The target is a thioesterase family protein from Vagococcus.

Target sequence: MTYLEKDYLVEPQFSAQAMGSGELAVLATPAIVAFAENTCQKIAQEFLTSQETTVGVFLDVKHLRASAIGGYVKVKARLIERTDTILTYDFEVFENETCLAKGTHRRAIVEIERFMSKLIE

Starting nanobody, numbered sequentially along the chain: QVQLQESGGGLVQAGGSLRLSCAASGRISSNYIMGWFRKAPGKEREFVAAIFIFFGDIYYADSVKGRFAFSRDNAKNTVYLQMNSLKPEDTAVYYCVAISVASLMLLASKRNVYWGQGTQVTVSS

In silico complex, binder last:
Amino acid sequence: MTYLEKDYLVEPQFSAQAMGSGELAVLATPAIVAFAENTCQKIAQEFLTSQETTVGVFLDVKHLRASAIGGYVKVKARLIERTDTILTYDFEVFENETCLAKGTHRRAIVEIERFMSKLIE
Amino acid sequence: QVQLQESGGGLVQAGGSLRLSCAASGRISSNYIMGWFRKAPGKEREFVAAIFIFFGDIYYADSVKGRFAFSRDNAKNTVYLQMNSLKPEDTAVYYCVAISVASLMLLASKRNVYWGQGTQVTVSS
């Protein structure tokens, strides 16, 4: 599949205050980034072997509107380009019909065991 | 600062089961990866399984997929590795690892790696 929508409950740990990215108890930009990444990561899994996954290497986001804790937001993401090693996506984030954020994301295809081994070096 | 204590290792016959536990002291926040590596004599340390805490995604090495099951209990700050259908080649010291990723989802930045002391698993034929 090349398109996915996912809903995310905006729990208190996703506030800017809780994540240390701001002083207010509003949905944090880094949490929006995490939601977008999670949705993108679920796209195009059929192009991966059982030994592969993807890791984020680039994300560009415009965080257009603040939003409250306690509700749901929806990420809409689409694979827009694929090479042998890179997947490129665009995404939008909504609260109901209001667009909160939009951007572009790239993920690198990695071999799981090799990547995890390098993380512990 | 995180300290990890493994338990549950031992001697088991081929085809048997063991459950490893790793209790963490200190806070394991959503930006952590928790996992298991193993080291057999004469071999390099090898990845077994890991969970990315933020969304709970779990990954396994191909050699253990379908036989091992990773789980966690957030209330007890503990992760588990259920090892079924054990083979002699699973014999190793199993280490719990926690990796804190200071930079959010990009993994390109600072990280701290915390290791447990290891627990021996021996699978006899």

All the structures and binding effects here, however plausible, are computed predictions and not measurements.

## Round 1: Ile33, Ala50 and Val113

We change the binder's Ile33 to Gly, Ala50 to Val and Val113 to Leu, and predicted binding is far looser than for the starting design, our first template. Ile33 in CDR1 and Ala50 in CDR2 graze the target's C-terminal helix around Met116, while Val113 in CDR3 rests against its Ile120. The mutant cannot be placed reliably, so we can't say which mutation is responsible. We keep the template.

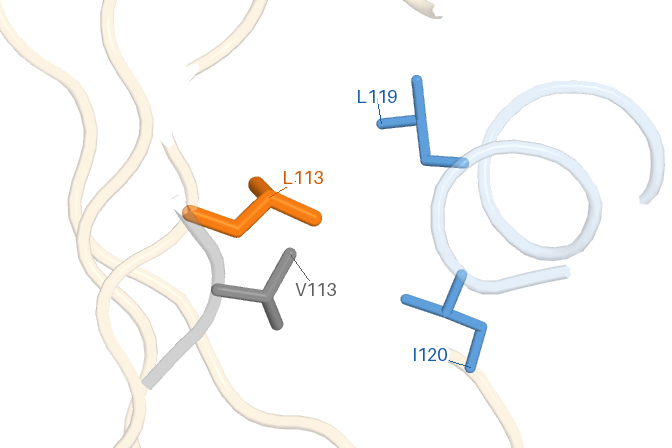
Val113 to Leu near the target's Leu119 and Ile120, with the old side chain gray, the new one orange and target residues blue. Only one of the repeated predictions is pictured each time, with dashes for its possible hydrogen bonds; the text follows the consensus of the predictions, so the two can differ.

## Round 2: Ile53

Predicted affinity following Ile53 to Val turns out about the same. Neither side chain at this CDR2 position makes lasting contact with the target, which may be why one carbon fewer matters little. We keep Ile.

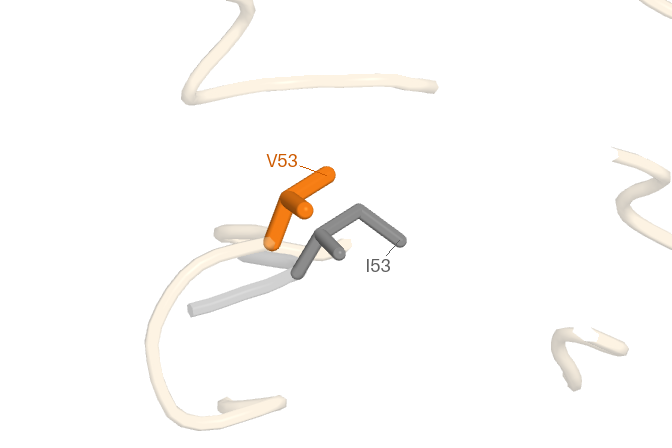
Ile53 to Val, with no target residue near enough to draw.

## Round 3: Ile99

Ile99 to Asn is classed by the prediction as strongly affinity-reducing. This CDR3 isoleucine lies against the target's Leu119, and with Asn no dependable complex emerges. Plausibly, a polar amide is a poor partner for leucine, which offers it no side-chain hydrogen bonds. Ile99 stays.

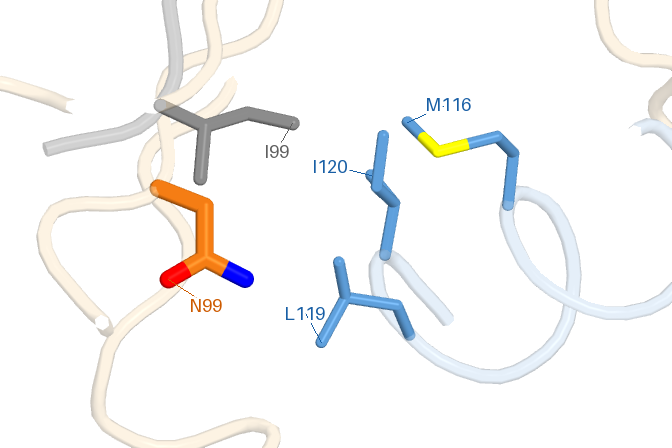
Ile99 to Asn beside the target's Met116, Leu119 and Ile120.

## Round 4: Val97

In our computational screen, Val97 to Met is predicted to weaken binding. The valine, at the base of CDR3, only brushes the target's Ile120, yet the mutant's placement becomes uncertain. A longer side chain may not fit here, though so faint a contact explains little. We keep Val.

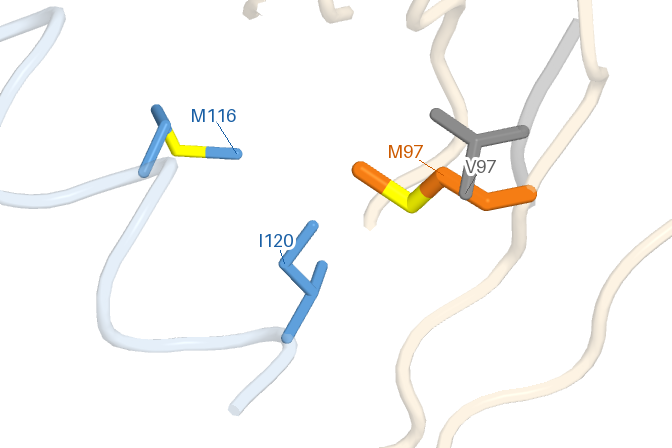
Val97 to Met near the target's Met116 and Ile120.

## Round 5: Arg111

With Arg111 to Lys, the binder is expected to bind much as before. This CDR3 arginine hydrogen-bonds to the backbone of the target's Lys118 and Leu119 and leans on Leu119. Lysine keeps the charge but holds none of these contacts, so they appear dispensable here. Without a gain, Arg stays.

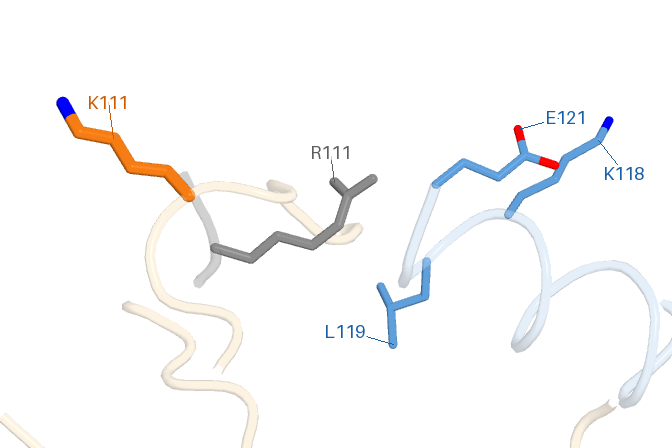
Arg111 to Lys by the target's Lys118, Leu119 and Glu121.

## Round 6: Phe55, Arg111 and Val113

Swapping Phe55 to Gln, Arg111 to Phe and Val113 to Phe leaves a weaker predicted binder. Phe55, in CDR2, nestles among the target's Tyr8, Ala34, Phe35 and Asn38, a largely nonpolar patch that glutamine would probably suit less well. But the mutations also put bulky rings where the template meets the target's Leu119 and Ile120, and without a trustworthy complex we can't separate the effects. The template stands.

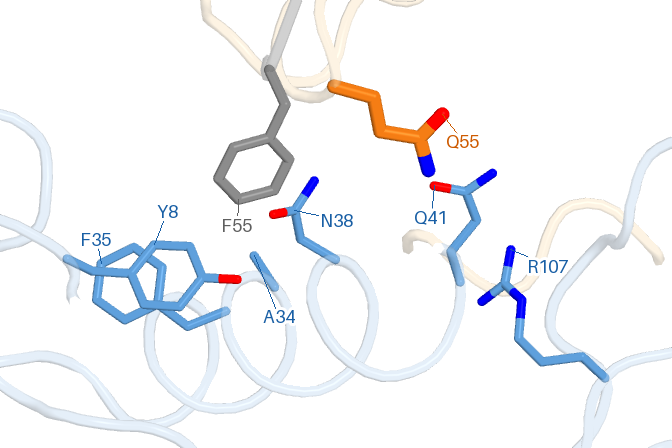
Phe55 to Gln among the target's Tyr8, Ala34, Phe35 and Asn38.

## Round 7: Ser30, Phe54 and Ala108

Ser30 to Ile, Phe54 to Met and Ala108 to Ser, compared with the template, produce far tighter predicted binding. In CDR1, Ser30 has no stable partner, whereas Ile reaches the target's loop residues Gln13 and Phe14. In CDR2, Met54 keeps the phenylalanine's contacts with the target's Phe14 and Ala34, while position 108 makes none either way.

Extra nonpolar surface around the target's Phe14 is an attractive explanation, although no mutation is tested alone. All three enter the template.

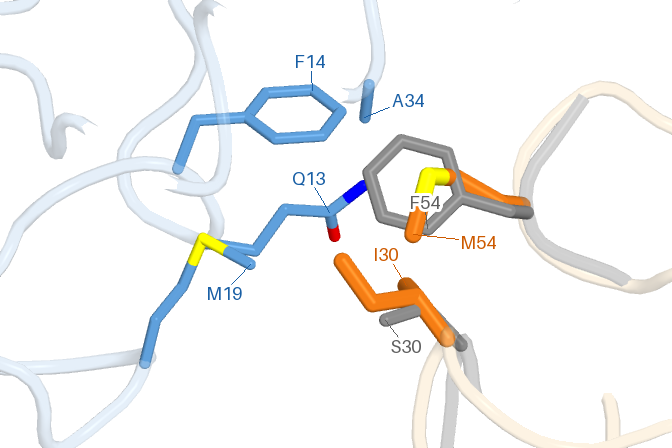
Phe54 to Met and Ser30 to Ile around the target's Gln13, Phe14, Met19 and Ala34.

## Round 8: Ala102

After Ala102 to Leu, computed affinity is essentially unchanged. This CDR3 position engages the target with neither side chain, so the added hydrophobic bulk seems to have nothing to bury against. We keep Ala.

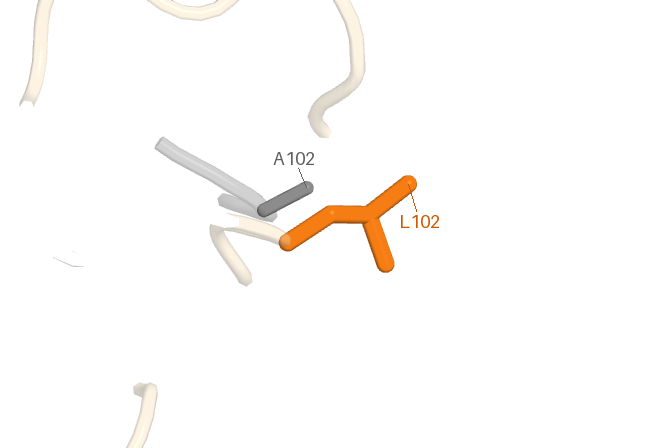
Ala102 to Leu, with no target residue within drawing range.

## Round 9: Asp57, Val97 and Leu106

The mutant carrying Asp57 to Tyr, Val97 to Ile and Leu106 to Tyr is predicted to be affinity-reducing. Asp57 in CDR2 forms a salt bridge with the target's Lys42. Tyrosine instead hydrogen-bonds to the target's Asn38 and Gln41 and lies along Gln41 and Lys42. In CDR3, position 106 loses its contact with the target's Val57, and position 97 still just grazes Ile120.

The new hydrogen bonds may not repay the lost charge pair and nonpolar contact. None of these mutations is kept.

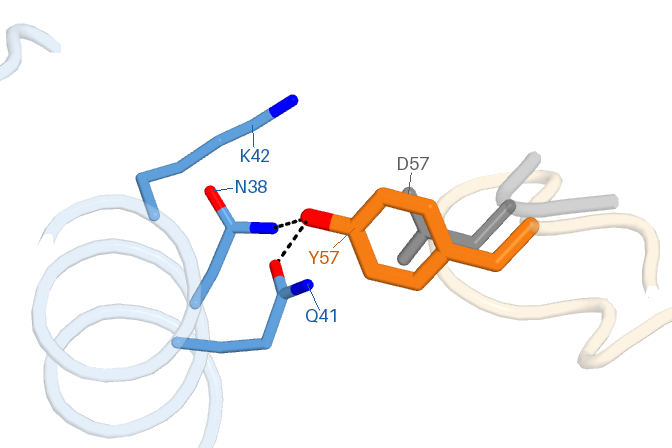
Asp57 to Tyr facing the target's Asn38, Gln41 and Lys42.

## Round 10: Phe52, Tyr59 and Ile99

Our screen predicts that Phe52 to Tyr, Tyr59 to Phe and Ile99 to Leu together weaken binding. In CDR2, position 52 lets go of the target's Met116. Position 59 still touches the target's Thr53, but loses its hydrogen bond there and its contact with Ile112.

Leu99 sits more firmly against the target's Leu119, and the binder's Lys110 reaches Glu121. However, the binder's Met105 leaves the target's Val57, and Arg111 loses its backbone hydrogen bonds. The losses seem to outweigh the gains, with no single cause identifiable. We keep the template.

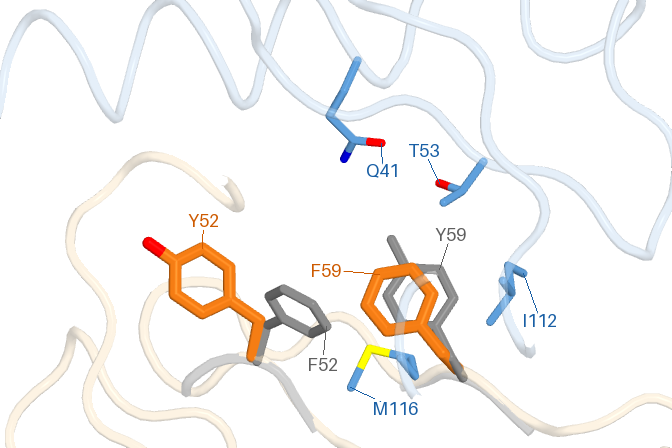
Tyr59 to Phe and Phe52 to Tyr near the target's Gln41, Thr53, Ile112 and Met116.

## Round 11: Ile53, Ser100 and Ser109

Given Ile53 to Val, Ser100 to Arg and Ser109 to Gly, the binder is expected to bind the target more readily. None of these positions holds a target contact before or after, although the binder's Arg111 gains a hydrogen bond to the backbone of the target's Glu121.

Val53 alone made little difference in round 2, so perhaps the two CDR3 mutations adjust how that loop sits. The contacts don't settle it. All three go into the template.

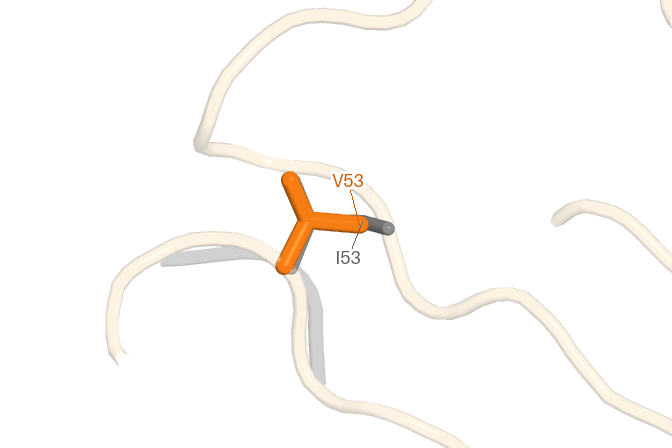
Ile53 to Val, with no target residue close enough to show.

## Round 12: Phe55, Tyr59 and Leu107

Introducing Phe55 to Tyr, Tyr59 to Phe and Leu107 to Met leaves a much weaker predicted binder. Tyr55 hydrogen-bonds to the target's Glu37 and stays by Ala34 and Asn38, but gives up Tyr8 and Phe35. Phe59 lacks the hydrogen bond that this template makes to the target's Gln41. In CDR3, Leu107 lies against the target's Phe115, Lys118 and Leu119, whereas Met only skims Phe115.

The binder's Ile30 picks up the target's Met19, and Arg111 loses its bond to Glu121. Thinner packing at two separate patches may explain the drop. We discard the set.

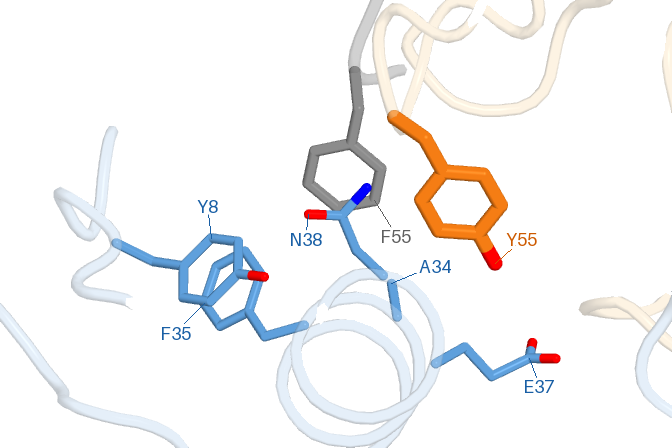
Phe55 to Tyr among the target's Tyr8, Ala34, Phe35, Glu37 and Asn38.

## Round 13: Phe55, Asp57 and Tyr59

Set against the template, Phe55 to Tyr, Asp57 to Trp and Tyr59 to Trp give looser modelled binding. Again Tyr55 loses the target's Tyr8 and Phe35. Trp57 touches the target's Gln41 but cannot form the salt bridge with Lys42. Trp59 moves its hydrogen bond from the target's Gln41 to Thr53 and adds Met116, which the binder's Phe52 releases.

Arg111 loses its bond to the target's Glu121, and the binder's Glu46 is no longer near the like-charged target Glu113. Larger rings don't appear to compensate for the lost contacts, and the template stands.

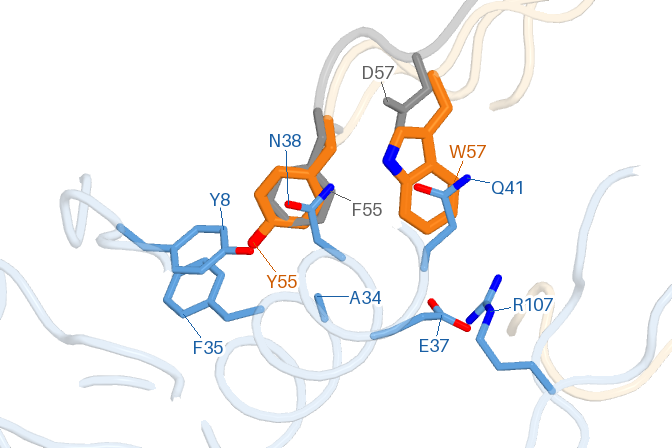
Phe55 to Tyr and Asp57 to Trp near the target's Tyr8, Ala34, Phe35, Asn38 and Gln41.

## Round 14: Phe52, Leu106 and Leu107

Following Phe52 to Trp, Leu106 to Phe and Leu107 to Tyr, predicted affinity comes out lower. Phe106 finds new partners in the target's Val55, Gly56, Val57 and Phe115, and the binder's Met105 reaches the target's Leu59. But Trp52 loses the target's Met116, and Tyr107 retains only a glancing contact with Leu119. Gains along the target's strand may not make up for losses on its C-terminal helix. We keep none of these.

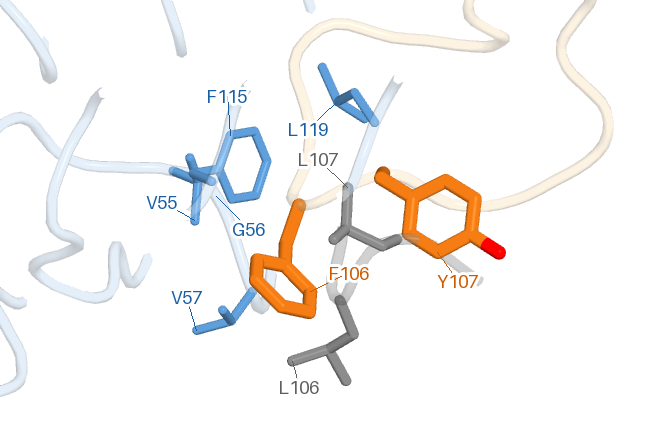
Leu106 to Phe and Leu107 to Tyr by the target's Val55, Gly56, Val57, Phe115 and Leu119, with the old binder overlaid on the new pose.

## Round 15: Ile30, Leu104 and Met105

Ile30 to Ser, Leu104 to Gly and Met105 to Asn are jointly classed as affinity-reducing in the prediction. Ser30 gives up the target's Gln13 and Phe14. In CDR3, Gly104 loses the target's Leu119, and Asn105 merely brushes Gly56, where Met covered Gly56, Val57 and Phe58.

The binder's Ile99 and Leu107 pick up the target's Leu119 and Val55 respectively, while Arg111 loses its bond to Glu121. The result fits a useful role for Ile30, but three hydrophobic side chains disappear at once. The template stays.

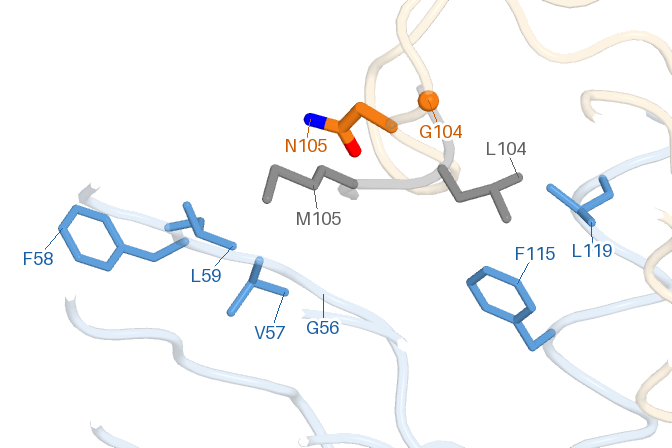
Met105 to Asn and Leu104 to Gly near the target's Gly56, Val57, Phe58 and Leu119.

## Round 16: Phe55

In the screen, Phe55 to Asn is predicted to weaken binding sharply, and the binder's position becomes unreliable. Here the mutation stands alone. A small amide presumably can't replace the ring among the target's Tyr8, Ala34, Phe35 and Asn38. The Gln and Tyr variants, though mixed with other mutations, also fit a preference for a nonpolar ring. Phe55 stays.

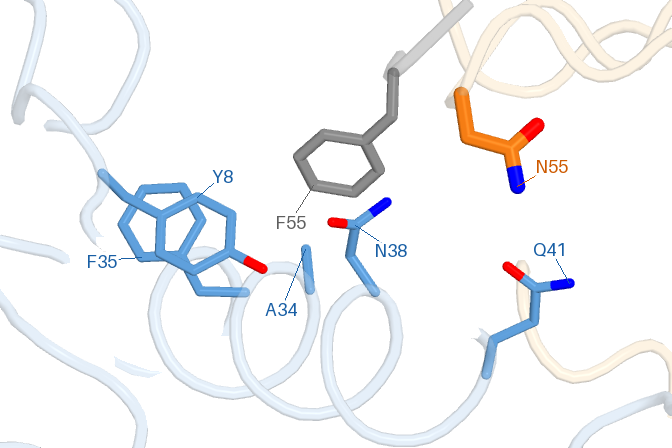
Phe55 to Asn among the target's Tyr8, Ala34, Phe35, Asn38 and Gln41.

## Round 17: Leu104

With Leu104 to Ile, the binder should, by prediction, bind about as before. Leucine touches the target's Leu119, while isoleucine is modelled against its Val33 and Glu37. One hydrophobic contact may simply be standing in for another, suggesting this part of CDR3 has no fixed seat. We keep Leu.

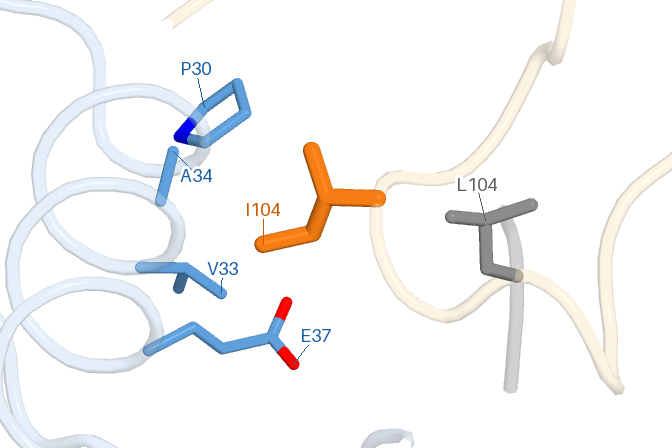
Leu104 to Ile near the target's Pro30, Val33, Ala34 and Glu37, with the old binder overlaid on the new pose.

## Round 18: Tyr59

Swapping Tyr59 to Ile leaves a stronger predicted binder. Tyrosine hydrogen-bonds to the target's Gln41 and rests on Thr53 and Ile112. Isoleucine gives all that up and meets the target's Met116, which the binder's Phe52 releases.

A compact aliphatic group may fit against that methionine better than a ring does, though the contacts alone don't explain the gain. Trp also reached it, but both Trp and Phe came with other mutations. Ile59 enters the template.

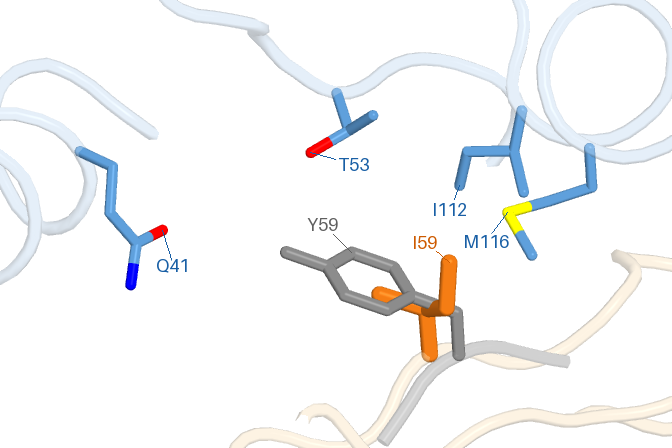
Tyr59 to Ile near the target's Gln41, Thr53, Ile112 and Met116.

## The design and its target

This template is the best overall, with a confidently modelled interface and far better predicted binding than the start. It carries Ser30 to Ile, Ile53 to Val, Phe54 to Met, Tyr59 to Ile, Ser100 to Arg, Ala108 to Ser and Ser109 to Gly.

Final sequence: QVQLQESGGGLVQAGGSLRLSCAASGRISINYIMGWFRKAPGKEREFVAAIFVMFGDIIYADSVKGRFAFSRDNAKNTVYLQMNSLKPEDTAVYYCVAIRVASLMLLSGKRNVYWGQGTQVTVSS

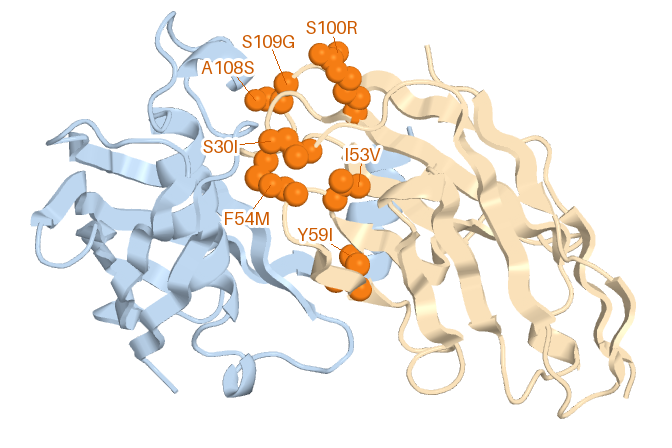
The final complex, with the target pale blue, the binder pale orange and side chains differing from the start as orange spheres.

So what does this target want? The predictions favor hydrophobic cover for its C-terminal helix, from Ile112 to Ile120. The binder supplies this with framework residues Phe37, Phe47 and Trp115, which were never varied, together with Ile59, Leu107 and Val113. Nearby, position 99 favors a nonpolar side chain, and the contacts of Arg111 appear optional.

They also favor phenylalanine at binder position 55, against the target's Tyr8, Ala34, Phe35 and Asn38, and nonpolar side chains at 30 and 54 around the target's Phe14. An acidic residue at 57, paired with the target's Lys42, looks worth keeping. Support for 30, 54 and 57 comes only from combined mutations.

The predictions argue against Asn at binder positions 55 and 99 and Met at 97, and more tentatively against replacing Leu107 or enlarging Phe52. Above all, they disfavor giving up well-fitted nonpolar contacts for an extra hydrogen bond or a bigger ring.